Target, the protein component of bacterial ribonuclease P: MKATREELKKLDRLKKRSDFLLVNANAANPGGKWVSKSMIVLAAPNGLDIKRVGFTATKKTDKSAVARNRMKRRLRAVAADVLANNAKTGMDYVLLARQDTVTRPYEELTRDLLWCIRKMGHAVD

Starting nanobody, numbered sequentially along the chain: QVQLQESGGGLVQAGGSLRLSCAASGNPDDLEEMGWYRQAPGKEREFVAAISWDGTAAYADSVKGRFTISRDNAKNTVYLQMNSLKPEDTAVYYCASGLFDYWGQGTQVTVSS

The site centers on a helical stretch of the target, R17 to A28, with strand and loop residues nearby. All structures and outcomes here are computed, and none has been measured.

Q: What do E33L, D54S and L99M do to the starting nanobody?

A: They bring a large predicted loss. Binder E33 hydrogen bonds to target N24, and binder D54 forms a salt bridge with R17. Neither replacement keeps that chemistry, but the variant has no reliable pose to show which matters.

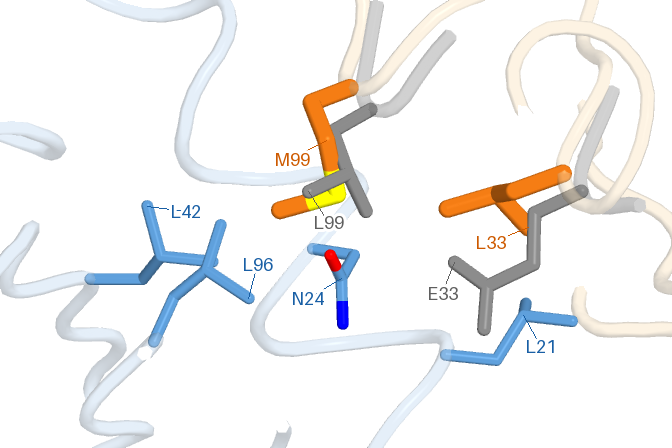
E33L and L99M near target L21, N24, L42 and L96, with old side chains gray, new ones orange and target residues blue. Throughout, dashed lines are the polar contacts of just the one model drawn; the text counts only contacts that most of the models share.

Q: How about A58S with F100G?

A: Predicted affinity falls sharply. Binder A58 rests against target L21 and L22, and F100 covers N24, A25 and A28. Both changes give up nonpolar character, and the complex can no longer be modelled with confidence.

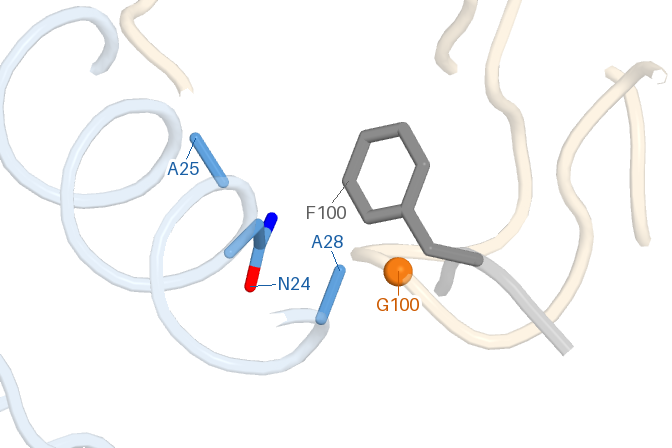
F100G beside target N24, A25 and A28.

Q: And A57Y with F100A?

A: This is a large predicted gain, and becomes the running best. Binder A100 trades target N24 and A25 for A27 while keeping A28. Its neighbor L99 gains contact with target L42 and a backbone hydrogen bond to K33. Y57 only grazes the target, so the smaller residue at 100 may be letting CDR3 settle closer, though the changes are not separated.

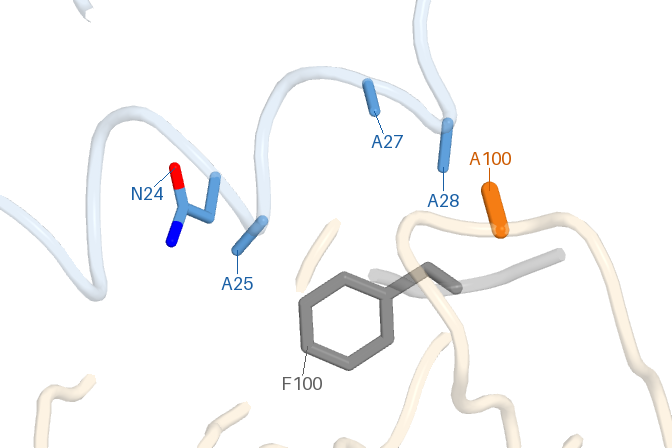
F100A with target N24, A25, A27 and A28.

Q: What comes of adding D29F and A100I?

A: A large predicted loss. Binder F29 reaches target K59 as well as K60, and I100 still meets A27 and A28. However, binder L99 loses L42 and E33 sits less snugly against N24, perhaps because added bulk shifts the loops.

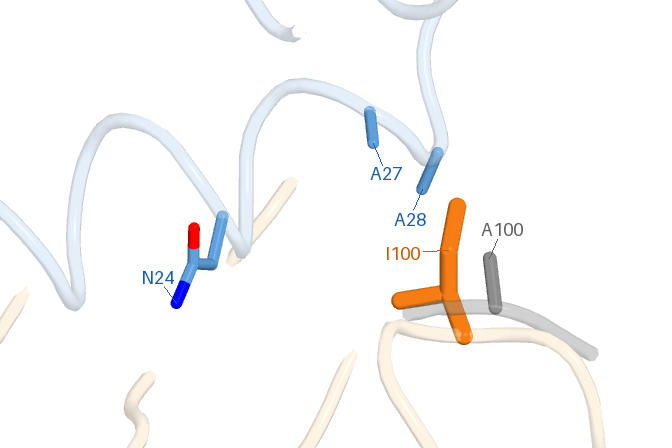
A100I near target N24, A27 and A28.

Q: What about E33V and D54G?

A: They are predicted to diminish binding greatly. Valine cannot make the side-chain hydrogen bond to target N24, nor glycine the salt bridge to R17, and no dependable pose emerges.

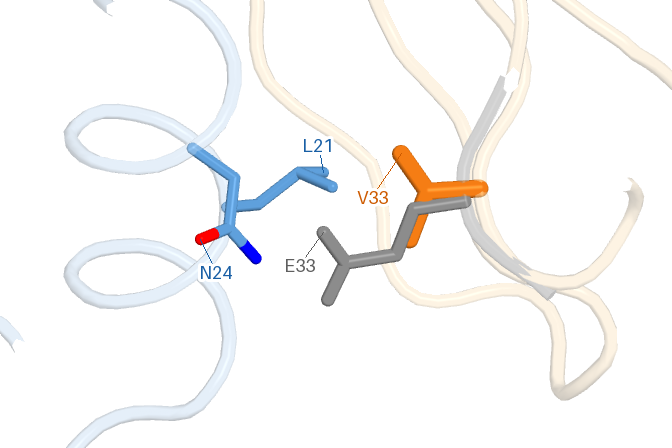
E33V beside target L21 and N24.

Q: How do three methionines fare, I51M, Y57M and L99M?

A: Predicted affinity drops steeply. Binder positions 51 and 57 remain marginal contacts. M99 keeps target L42 and reaches L96, but gives up N24 and the backbone hydrogen bond to K33. Leucine's branched shape may seat the loop better.

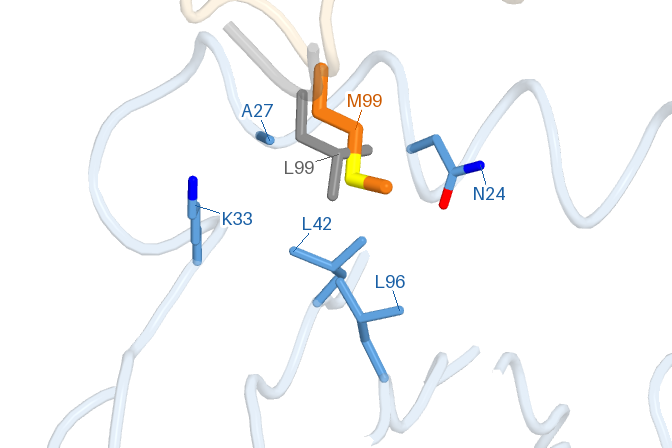
L99M among target N24, A27, K33, L42 and L96.

Q: What happens with E33V, W53L and L99P?

A: The predicted loss is large, and the pose is uncertain. Binder W53 has no lasting target contact, whereas E33 and L99 both make hydrogen bonds. Proline restricts the backbone and lacks an amide hydrogen, which could disturb the bond to target K33.

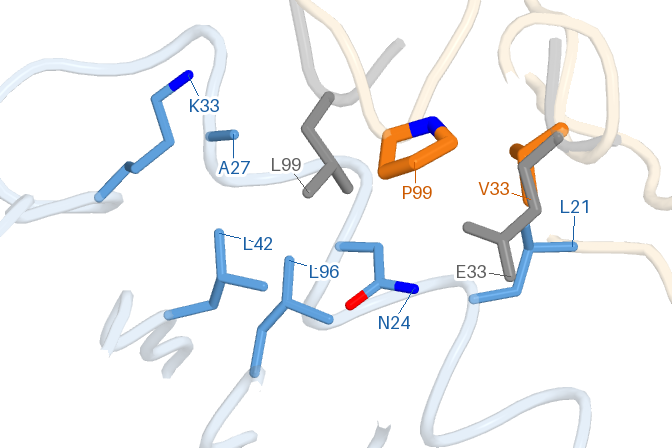
L99P and E33V laid onto the earlier design's pose, near target L21, N24, K33 and L42.

Q: Next, what of D54G, Y59H and A100T?

A: Together they are predicted to diminish binding substantially. Binder G54 loses the salt bridge to target R17, and T100 keeps A28 but loses A27. Position 59 makes no consistent contact either way, so the other two are likelier causes.

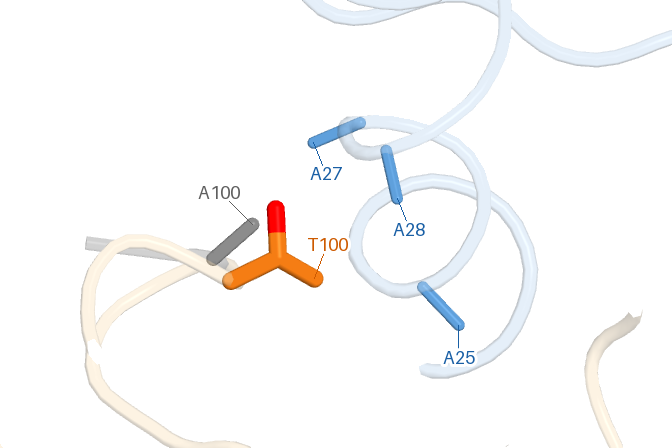
A100T beside target A25, A27 and A28.

Q: Where do E33D and I51R lead?

A: To a predicted loss. The shorter binder D33 keeps the hydrogen bond to target N24 and the contact with L21, but nestles less against N24. R51, like the isoleucine, only brushes L21. The contacts leave the cause unclear.

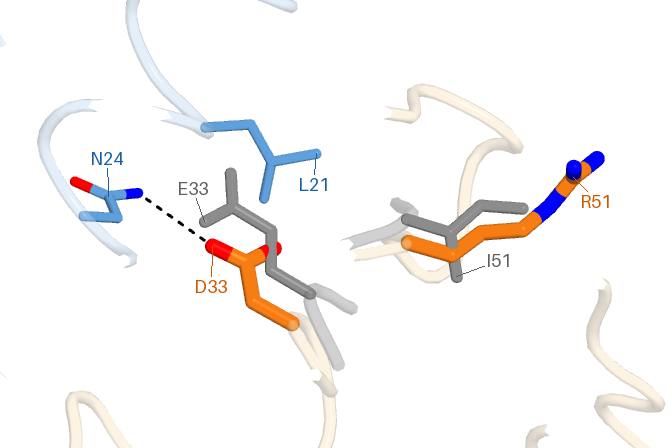
E33D and I51R near target L21 and N24.

Q: And E33D paired with A50E?

A: Predicted affinity plunges, with no trustworthy pose. Binder A50 lies against target L21, and placing a charge on that leucine is probably costly.

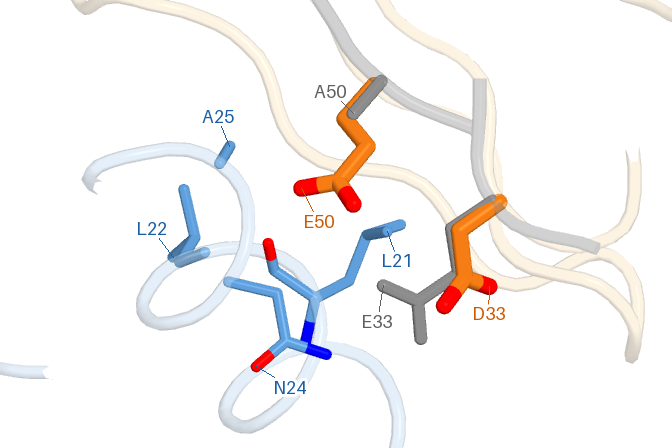
E33D and A50E laid onto the earlier design's pose, by target L21, L22, N24 and A25.

Q: What do L99E and D101W bring?

A: A large predicted loss, and the nanobody cannot be placed reliably. Binder 99 now offers a charge where leucine met target L42, while tryptophan cannot replace the salt bridge from D101 to K33.

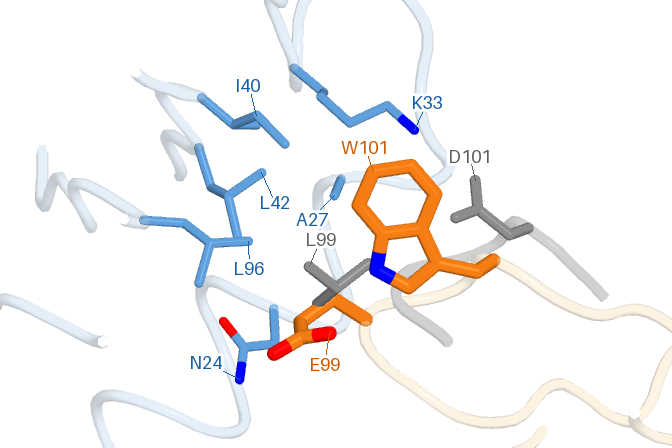
L99E and D101W near target N24, K33, L42 and L96.

Q: How do A50L and Y57A play out?

A: Predicted affinity rises, and this is the new running best. Where alanine met only target L21, binder L50 also reaches N24 and A25, and binder T56 and A58 join in on L21. Fuller nonpolar cover of the helix is a plausible reason. Position 57, alanine again, stays peripheral, so the earlier gain evidently does not need its tyrosine.

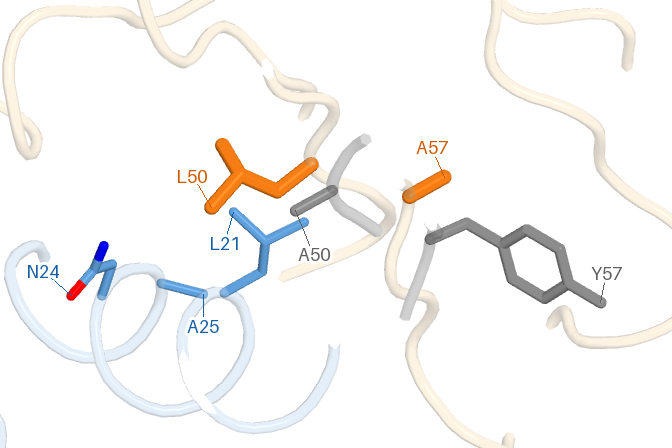
A50L and Y57A with target L21, N24 and A25.

Q: What is the effect of Y59H and D101Y?

A: The pair is predicted to diminish binding. Binder 59 skims target L22 before and after, while Y101 gives up the salt bridge to K33 and finds no replacement. The lost charge pair is the likelier explanation.

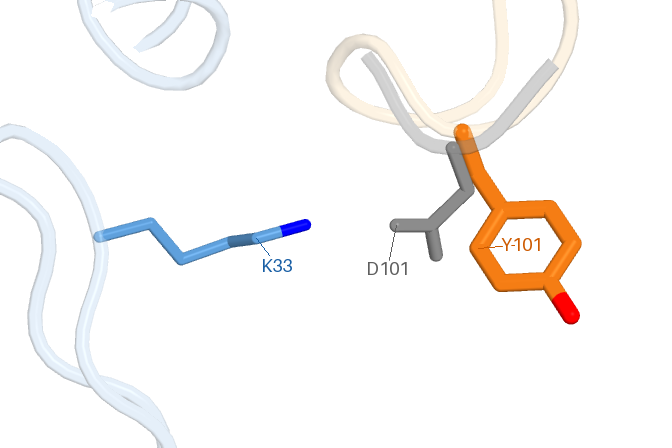
D101Y beside target K33.

Q: What about T56V with L99A?

A: Predicted affinity falls a long way, and the pose is unresolved. Valine is close in size to binder T56, which touches target R17 and L21. The bigger departure is at 99, where alanine is probably too short to reach L42.

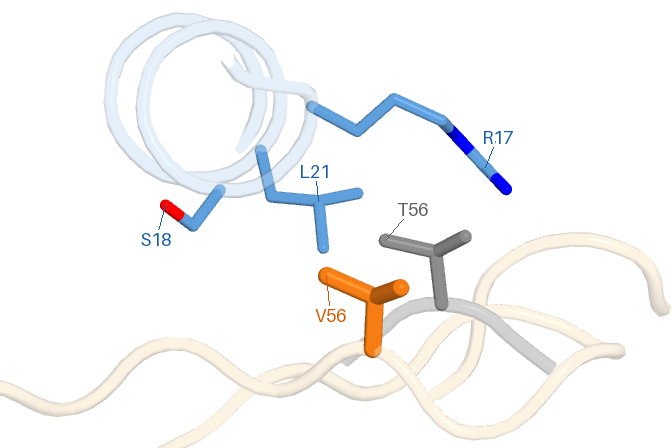
T56V near target R17, S18 and L21.

Q: How does the trio D29S, L50I and T56I do?

A: It gives a predicted gain and takes over as the running best. Binder S29 still meets target K60, I50 keeps L21 and A25 but leaves N24, and I56 keeps R17 and L21. Isoleucine at 56 may suit L21 better than a polar threonine, but the contacts alone do not explain the gain.

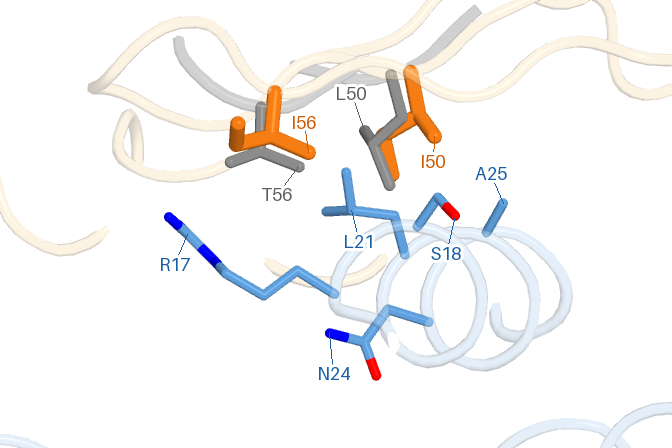
T56I and L50I with target R17, S18, L21, N24 and A25.

Q: What follows from E33V, S52V and L99P?

A: A large predicted loss, with no convincing pose. Binder S52 lies against target L21, but valine's effect there cannot be read, since the other changes again threaten the hydrogen bonds to N24 and K33.

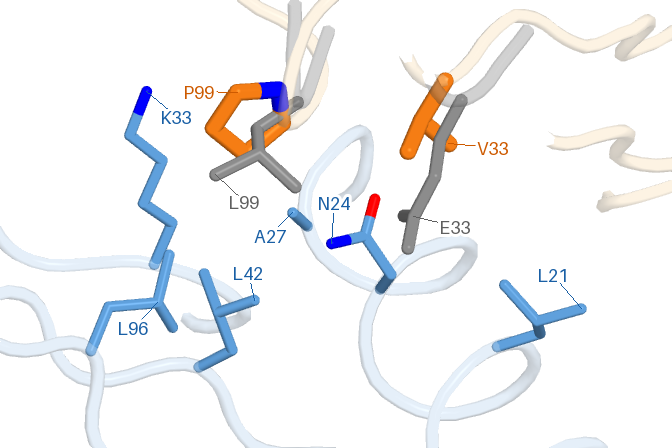
L99P and E33V near target L21, N24, K33 and L42.

Q: And E33H, I56W and L99D?

A: These are predicted to diminish binding severely. Binder H33 touches target N24 without the hydrogen bond, and W56 keeps R17 but leaves L21. D99 touches K33 yet loses its backbone bond there, along with N24 and L42.

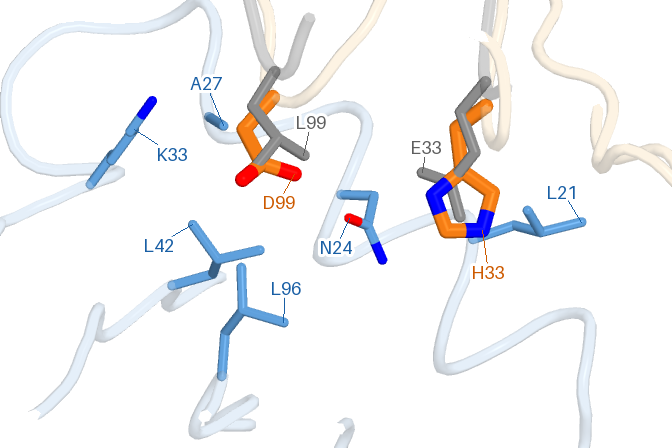
L99D and E33H among target L21, N24, K33 and L42.

Q: What do I50V, S52Y and Y59H do?

A: Predicted affinity drops far. Binder V50 loses target A25, and H59 drifts from L22. Y52 adds R17, but binder I56 comes off L21 and L99 off L42, suggesting that the ring crowds the interface.

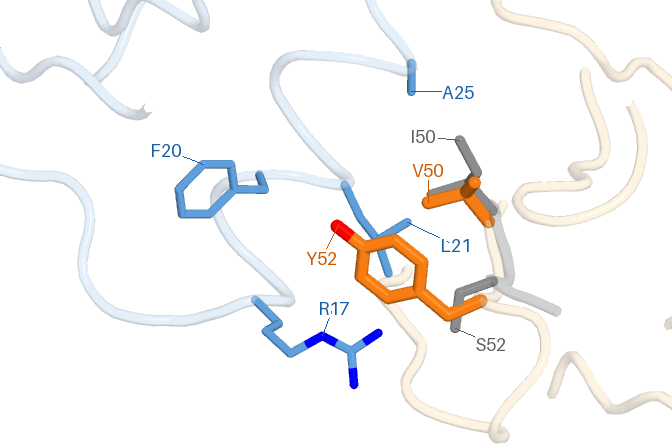
S52Y and I50V with target R17, F20, L21 and A25.

Q: How do two tryptophans, S29W and A58W, fare?

A: The result is a large predicted loss without a credible pose. Binder S29 meets target K60 and A58 meets L22, and either spot may lack room for so big a ring.

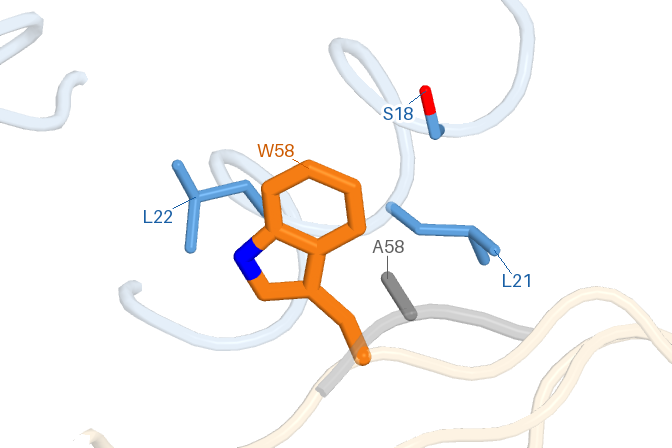
A58W near target S18, L21 and L22.

The best design overall carries D29S, A50I, T56I and F100A. It is a large predicted gain over the start, and its interface is modelled with confidence.

Final sequence: QVQLQESGGGLVQAGGSLRLSCAASGNPSDLEEMGWYRQAPGKEREFVAIISWDGIAAYADSVKGRFTISRDNAKNTVYLQMNSLKPEDTAVYYCASGLADYWGQGTQVTVSS

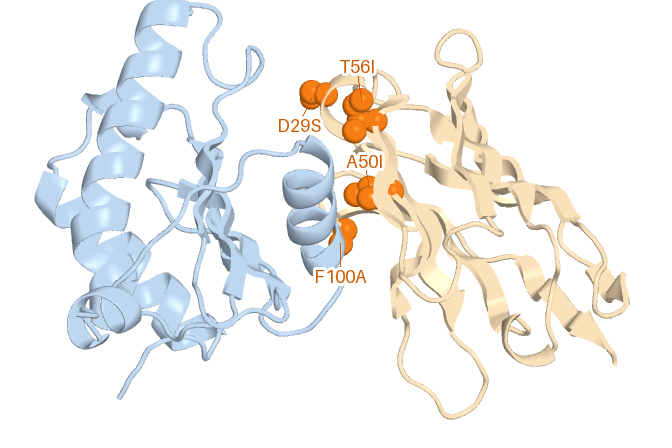
The whole final complex, target pale blue and binder pale orange, with side chains that differ from the start as orange spheres.

So what does this target want? Because changes always come in groups, each position's role is an inference. The predictions favor a nonpolar cover for the helix: leucine or isoleucine at binder 50 over target L21 and A25, isoleucine at 56 against R17 and L21, and small residues at 52 and 58. Framework Y37, R45, F47 and W103, never varied, hold the helix from L22 to A28. In CDR3, the predictions favor alanine at 100 against target A27 and A28, and leucine at 99, reaching L42 while its backbone bonds to K33.

Around that core, they favor keeping the polar partners: binder E33 for target N24, D54 for R17 and D101 for K33. The untested D30 likewise pairs with K60. They disfavor removing those partners, putting charge at 50 or 99, replacing L99 with any residue tried, and adding large rings at 29, 52, 56 or 58.